Researcher: The target is a putative DUF4284 family protein from Corynebacterium: MSAHTEPVSIWVGDFASEAELEGYLAIDYSEIHDDDDFLASAFTQDFEIEYYDEDCREAYRAEIGGLSWQELVEPLSYAEYFADQIPDTIDEKTCVIAVYNLAFDGHITHKNGVVFVGCYEYHR

The starting binder is an antibody Fv: VH: QVQLVQSGGEVKKPGASVKVSCKASGYIFLGYTISWVRQAPGQGLEWMGWINPRIGYTNYEQKFQGRVTMTTDTSTGTAYMELRSLTSDDTAVYYCARTFRLGGTSLNRRYFDVWGQGTTVTVSS VL: DIQLTQSPDSLAVSLGERATINCKSSQSYLEDPLILKRIAWYQQKPGQPPKLLIYWGNKLASGVPDRFSGSGSGTDFTLTISSLQAEDVAVYYCQQREVMSYTFGGGTKVDIK

Co-folded model of the target and the binder:
Amino acid sequence: MSAHTEPVSIWVGDFASEAELEGYLAIDYSEIHDDDDFLASAFTQDFEIEYYDEDCREAYRAEIGGLSWQELVEPLSYAEYFADQIPDTIDEKTCVIAVYNLAFDGHITHKNGVVFVGCYEYHR
Amino acid sequence: QVQLVQSGGEVKKPGASVKVSCKASGYIFLGYTISWVRQAPGQGLEWMGWINPRIGYTNYEQKFQGRVTMTTDTSTGTAYMELRSLTSDDTAVYYCARTFRLGGTSLNRRYFDVWGQGTTVTVSS
Amino acid sequence: DIQLTQSPDSLAVSLGERATINCKSSQSYLEDPLILKRIAWYQQKPGQPPKLLIYWGNKLASGVPDRFSGSGSGTDFTLTISSLQAEDVAVYYCQQREVMSYTFGGGTKVDIK
């Protein structure tokens, strides 16, 4: 019996430090005054993502350059299900952002040096 | 002061259900997920699942899928965990814990920084 | 699924001496830049809930004394107490995080020799 599959959406980027990547992804929860408050990050604004669950996100900055996009993705959770489908592109990208259980539609593929790679499948 | 205060201990018979509450105070309830972790007598910690109170999303450990329901009441800042079809193997202390995401910029900072005091559930025939 | 094996199950250490607790993951993270970000350590004293000590494998949680440290590479992670104090008698748990789920080690009991 096949397992249930879920989507994972992948971006790559080039940030000068882990702190800059963290700032790009940061959502300021201290501004919540009630449950109607909008929460956004630079990332969700760039790609017009209305909402995603941060508890279903992984992201990191590689310590060395020259890795292909496929190599950047390999350390991610469940990467055995999708890493071989990631383009083997080598460029200046050193960062990966993965959002699990989100099927991003790709209406914006590039913004501020961050590139949407694709939506893939994994299962638990 | 950030605080998670749990409901009192319970004694249940096999086949019954238990619902444990976890009252949060001192922080923005909607900004953090709540995990439930249990500990059988003399045993280690076992993660059961989490709930995101902003949207009501849950993620349950496979072992508990179908037997557990996690909910929140955002108006009171309270999380609940209900475990059904209890057996003696479910005798444990049940903890709620807040998943830390603040620090302004925290990436992958999803660990349990504040814990409730624990609720002892005893299942005996 | 990931399993964490802690060793030893228990140890006794003289006051002021070094205590070392090991945690081994069933999943290999070769030169994985996420390796430390997946690991946390908790302290649990008798009759109390667990308390976060270390996150990201080597970062001290607020209020944790600097005699505690964490390290690791590959599948092997270590919690070190450089100079054991009486208040450090507890059970210590490692935890590994996947994107949406968590696994705890079996625990290591630390006592004074």

What is the site like?

Modeller: It centres on an acidic loop and strand, Tyr51 to Tyr60. Around them lie a helix bearing Glu18, Leu21 and Glu22, loop residues Tyr29, Phe38 and Leu39, and an aromatic group of Tyr78, Tyr100 and Tyr122. Target residues have no prefix, H: and L: mark the binder's heavy and light chains, and numbering is sequential along each chain. All structures and binding outcomes here are computer predictions, not measurements.

Researcher: What happens with H:I28Y, L:P33I and L:R38L?

Modeller: H:Ile28 rests on Ser30 and Ile32, L:Pro33 has no lasting contact, and L:Arg38 pairs with Glu58 while hydrogen bonding to Ser77 and the Pro75 backbone. The variant is expected to be a weaker binder, so the starting design remains the parent sequence. Its placement on the target is too uncertain to suggest why.

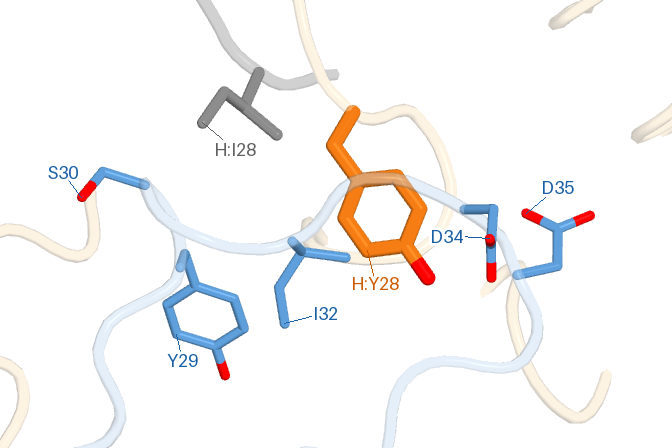
H:I28Y is shown near Tyr29, Ser30 and Ile32, with the old side chain gray, the new one orange and target residues blue. These views use one predicted model apiece and draw its polar contacts as dashes; only those that persist from model to model count as bonds in the text.

Researcher: And H:R54Y?

Modeller: In CDR-H2, H:Arg54 touches Leu39 and hydrogen bonds to the Asp37 backbone. A stronger binder is expected, and this becomes the parent sequence. The tyrosine lies against Tyr29, Phe38 and Leu39 and bonds to the Leu39 backbone. An aromatic ring probably suits this hydrophobic patch better than a flexible, charged chain.

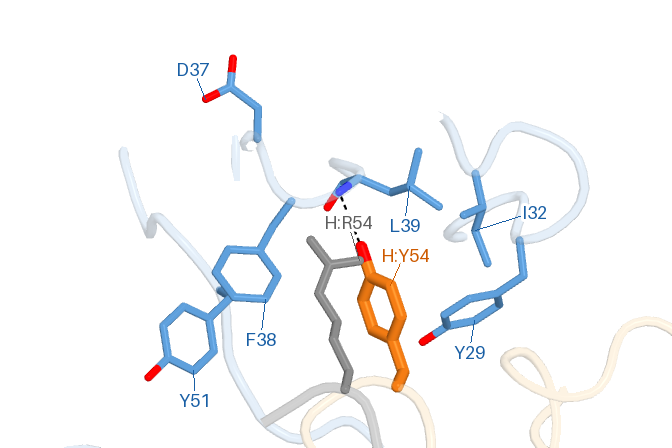
H:R54Y is shown with Tyr29, Asp37, Phe38 and Leu39.

Researcher: What about H:T33S, L:E98D and L:M100F?

Modeller: H:Thr33 hydrogen bonds to Asp55. In CDR-L3, L:Glu98 bonds to Ser77 near the like-charged Glu58, and L:Met100 touches Cys56 and Arg124. This variant is expected to be a stronger binder, and all three substitutions carry forward. Serine keeps the Asp55 bond, aspartate bonds to Tyr78, and phenylalanine adds Tyr78, Tyr100, Asn101 and Tyr122 to methionine's contacts. Fuller aromatic packing and less repulsion may both help, but their effects cannot be separated.

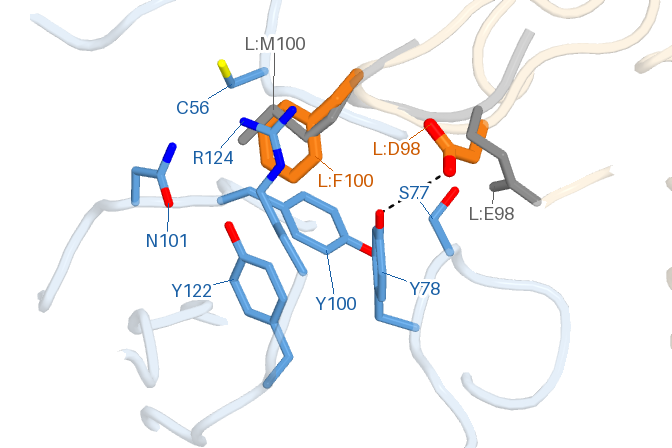
L:M100F and L:E98D appear among Cys56, Ser77, Tyr78, Tyr100 and Tyr122.

Researcher: How do H:N59R, H:R101L and L:F100T fare?

Modeller: H:Asn59 hydrogen bonds to Arg124, H:Arg101 forms salt bridges with Glu54 and Asp55, and L:Phe100 sits among the tyrosines. The prediction is a weaker binder, so the parent sequence stays. H:Arg59 pairs with Glu6 but approaches the positive Arg124, leucine loses both salt bridges, and threonine misses Cys56, Tyr100 and Asn101. Any of these could contribute.

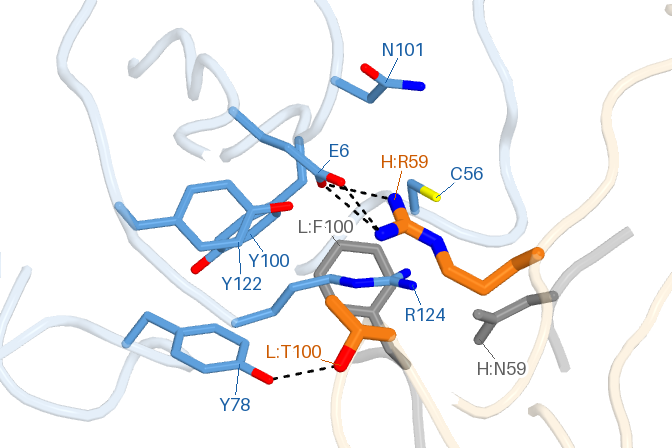
L:F100T and H:N59R are drawn with Glu6, Tyr78, Tyr122 and Arg124.

Researcher: What does L:E31N do?

Modeller: L:Glu31, in CDR-L1, has no stable partner on the target. Expected binding is about the same, and the substitution is dropped. Asparagine finds no partner either, so this charge probably matters little.

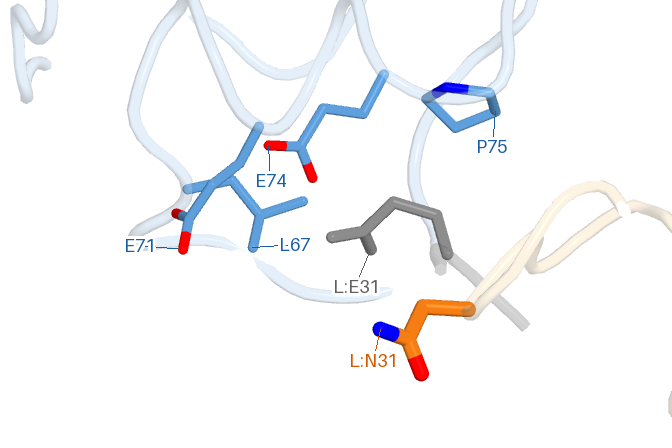
L:E31N is shown with Glu71, Glu74 and Pro75.

Researcher: And H:L102F?

Modeller: H:Leu102, in CDR-H3, only grazes Glu22. A comparable binder is expected, leaving the parent sequence in place. The ring makes no persistent contact, so its bulk apparently goes unused.

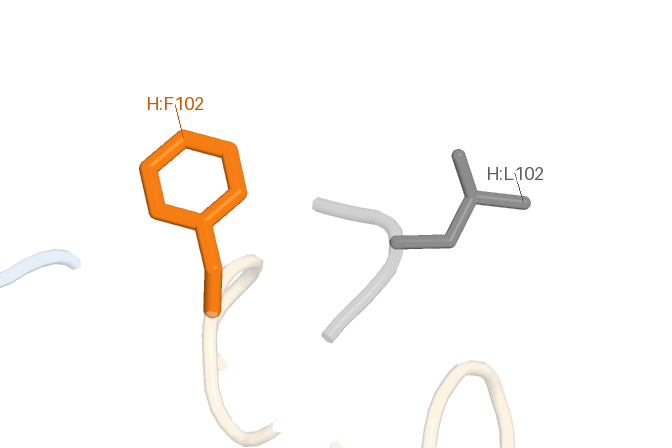
H:L102F is shown with the old binder overlaid on the new pose and no target residue near enough to draw.

Researcher: What comes of H:G31I, H:L107M and L:F100M?

Modeller: H:Gly31 brushes Tyr29, H:Leu107 touches Glu58 and pairs backbones with Ala59, and L:Phe100 contacts the aromatic group. The variant is expected to be a weaker binder and is set aside. Isoleucine rests on Tyr29, but H:Met107 touches Ala59 without the backbone bond, and L:Met100 loses Tyr100 and Asn101. Those losses plausibly outweigh the gain.

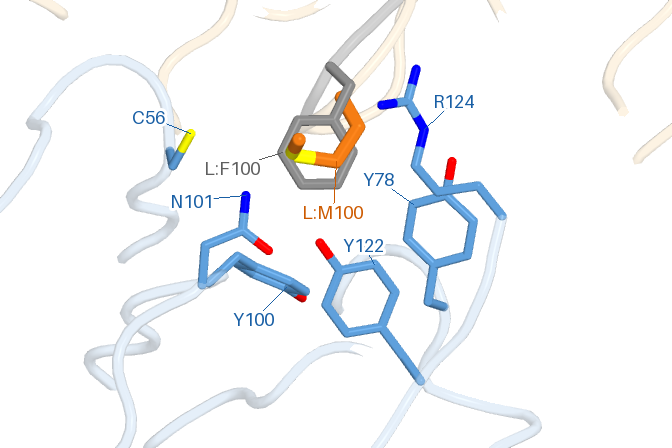
L:F100M appears with Cys56, Tyr78, Tyr100, Asn101 and Tyr122.

Researcher: How about H:Y57F?

Modeller: H:Tyr57, in CDR-H2, hydrogen bonds to Tyr51 and lies against Asp53. Predicted binding is essentially unchanged, so tyrosine stays. Phenylalanine keeps the Asp53 contact, suggesting that the hydroxyl's bond adds little.

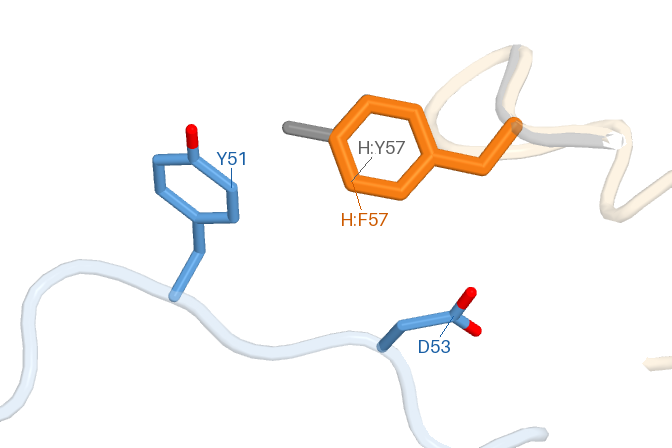
H:Y57F is drawn beside Tyr51 and Asp53.

Researcher: What happens with H:S33K, L:L34F and L:F100I?

Modeller: H:Ser33 bonds to Asp55, L:Leu34 touches Tyr60, and L:Phe100 meets the tyrosine group. A far weaker binder is expected, and none is kept. Lysine gains a salt bridge with Asp53 and L:Phe34 adds Pro75, but isoleucine retains only Cys56 and Arg124. Asp55 also loses its hydrogen bonds from H:Ser33 and H:Asn52. Lost aromatic packing and a disturbed polar network are both possible causes.

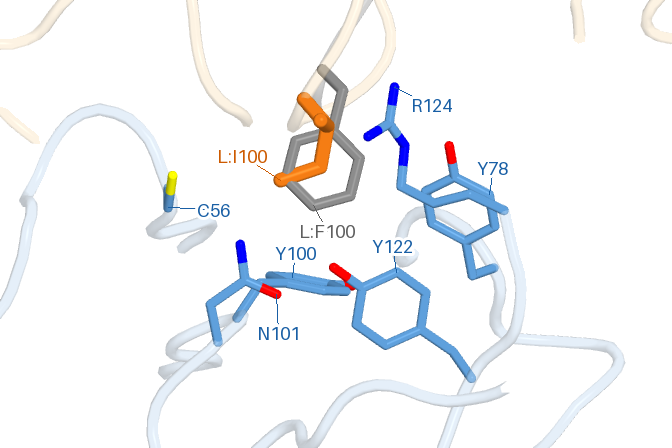
L:F100I is shown among Cys56, Tyr78, Tyr100, Tyr122 and Arg124.

Researcher: And H:T105S?

Modeller: H:Thr105, in CDR-H3, hydrogen bonds to Glu18 and Glu22, touches Leu21 and pairs backbones with Tyr60. The variant is expected to bind about equally well and is not adopted. Serine merely skims Glu22 and Arg57, so threonine's bonds may be worth little, perhaps because water competes for them.

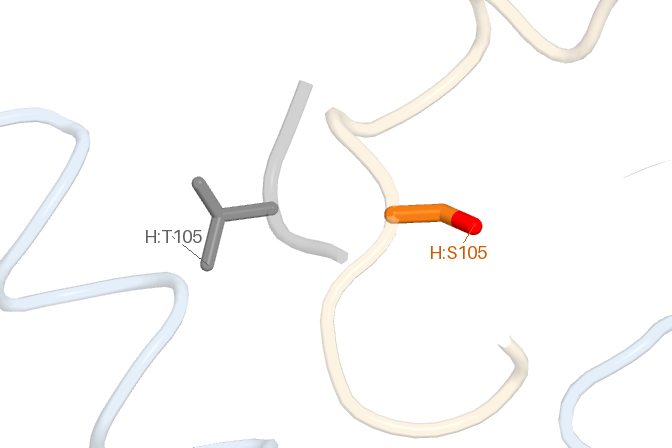
H:T105S is shown with the old binder superimposed on the new pose and no target residue within drawing range.

Researcher: What about H:G31N, H:I55G and L:E31D?

Modeller: H:Gly31 grazes Tyr29, H:Ile55 rests on Asp53, and L:Glu31 has no regular partner. Together they are expected to make a weaker binder, so the parent sequence stands. Asparagine and aspartate add no contact, while glycine gives up Asp53 and may loosen CDR-H2. That is a plausible cause, though no variant isolates it.

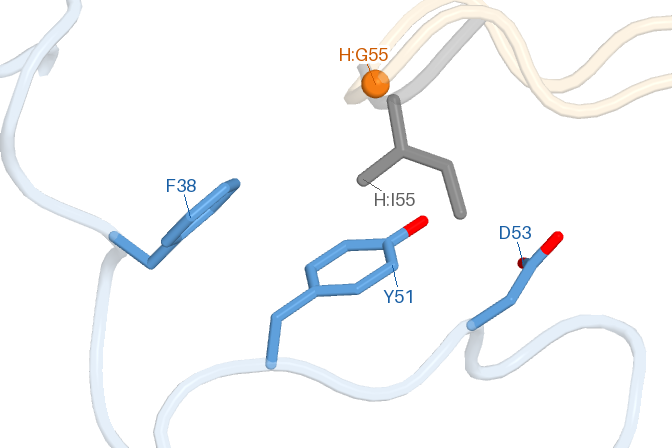
H:I55G appears with Phe38, Tyr51 and Asp53.

Researcher: How do H:L102Q, H:T105A and L:R38K fare?

Modeller: H:Leu102 brushes Glu22, H:Thr105 bonds to Glu18, Glu22 and Tyr60, and L:Arg38 engages Glu58 and the Pro75 backbone. This variant is expected to be a stronger binder and becomes the parent sequence. Glutamine lightly touches Ala26, Glu54 and Arg57, alanine sits against Glu18 and Leu21, and lysine holds no lasting contact. Several polar bonds disappear, so the contacts do not explain the gain.

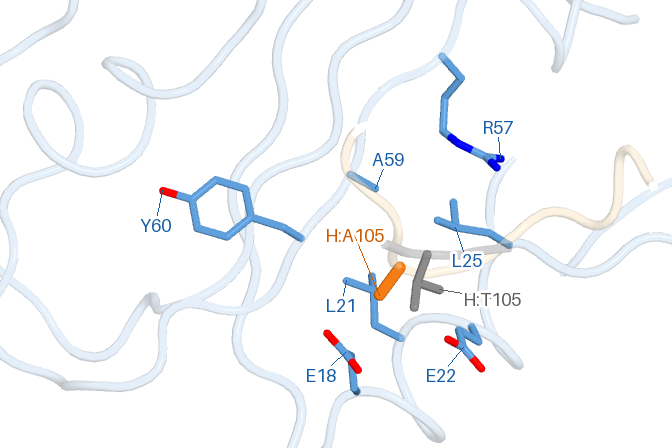
H:T105A is drawn with Glu18, Leu21, Glu22 and Tyr60.

Researcher: What does H:G104T do?

Modeller: H:Gly104, in CDR-H3, skims Glu22, Leu25, Arg57 and Ala59. Neither a stronger nor a weaker binder is expected, and glycine stays. Threonine fits against Leu21, Glu22 and Ala59, so there seems to be room here but little reward for filling it.

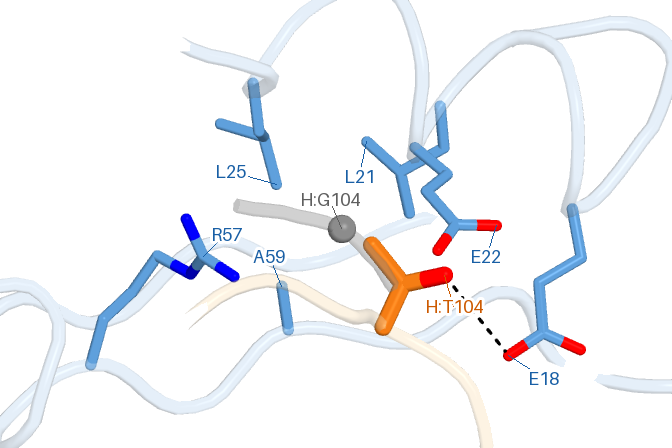
H:G104T is shown near Leu21, Glu22 and Ala59.

Researcher: And H:I28V?

Modeller: H:Ile28, in CDR-H1, now lies on Tyr29 and Ser30. Expected binding stays level, so isoleucine remains. Valine touches the same residues, suggesting that the extra carbon is dispensable.

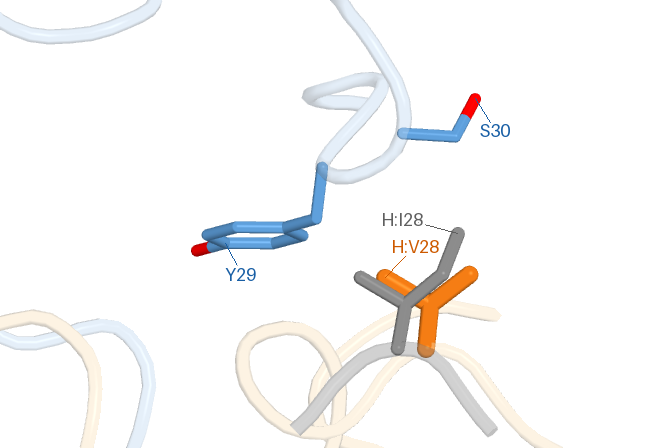
H:I28V appears beside Tyr29 and Ser30.

Researcher: What comes of H:Y54F, H:A105S and H:R109S?

Modeller: H:Tyr54 occupies the hydrophobic patch and bonds to the Leu39 backbone, H:Ala105 touches Glu18 and Leu21, and H:Arg109 forms a salt bridge with Glu22. The expectation is a weaker binder, so the parent sequence is retained. Phenylalanine contacts Tyr29, Ile32, Leu39 and Tyr51 but loses Phe38 and the hydrogen bond. H:Ser105 bonds to Glu22 through its backbone, while H:Ser109 has no stable contact. The missing hydroxyl or salt bridge could each be responsible.

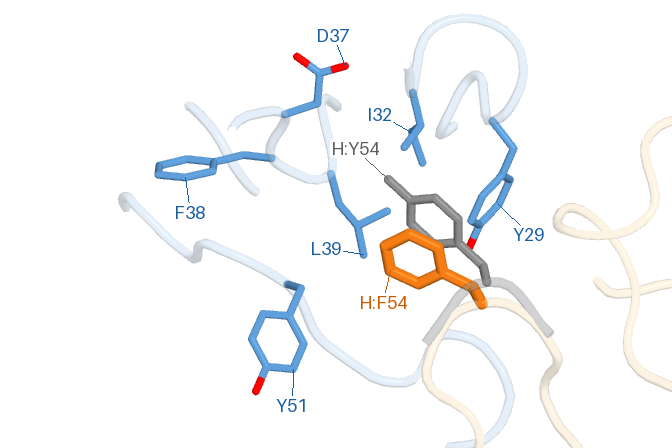
H:Y54F is drawn with Tyr29, Ile32, Phe38, Leu39 and Tyr51.

Researcher: Which design is best overall?

Modeller: It carries H:T33S, H:R54Y, H:L102Q, H:T105A, L:R38K, L:E98D and L:M100F, and is expected to be a far stronger binder than the start. Its sequence is: VH: QVQLVQSGGEVKKPGASVKVSCKASGYIFLGYSISWVRQAPGQGLEWMGWINPYIGYTNYEQKFQGRVTMTTDTSTGTAYMELRSLTSDDTAVYYCARTFRQGGASLNRRYFDVWGQGTTVTVSS VL: DIQLTQSPDSLAVSLGERATINCKSSQSYLEDPLILKKIAWYQQKPGQPPKLLIYWGNKLASGVPDRFSGSGSGTDFTLTISSLQAEDVAVYYCQQRDVFSYTFGGGTKVDIK

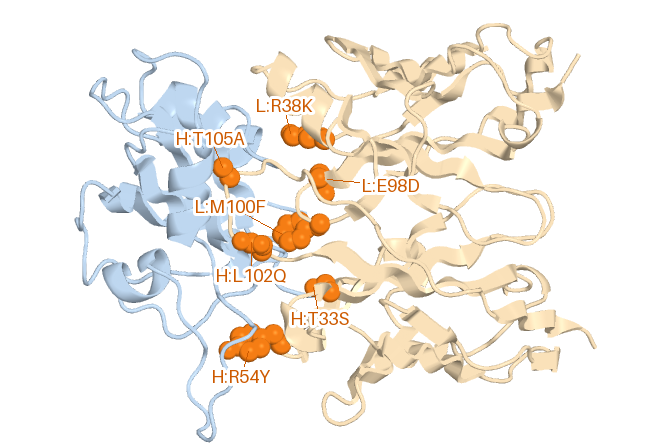
The whole final complex shows the target in pale blue and the binder in pale orange, with side chains that differ from the start as orange spheres.

Researcher: What does this target want from a binder?

Modeller: The predictions favor two aromatic anchors: H:Tyr54 against Tyr29, Phe38 and Leu39, and L:Phe100 among Tyr78, Tyr100 and Tyr122, with L:Val99 packed alongside. Only H:Tyr54 has support from a lone substitution, although every variant replacing L:Phe100 is predicted to bind more weakly.

At the acidic loop, they favor the small hydrogen-bonding H:Ser33 and H:Asn52, packing from H:Ile55 and positive charge at H:Arg101. At the helix, H:Arg109 and L:Lys37 pair with Glu22 and Glu18, and the small H:Ala105 suffices.

Extra bulk at heavy positions 102 and 104 brings no predicted benefit. On evidence from combined substitutions, the predictions favor avoiding nonaromatic replacements for L:Phe100, lysine in place of H:Ser33, glycine in place of H:Ile55, positive charge beside Arg124, and removal of H:Arg101 or H:Arg109.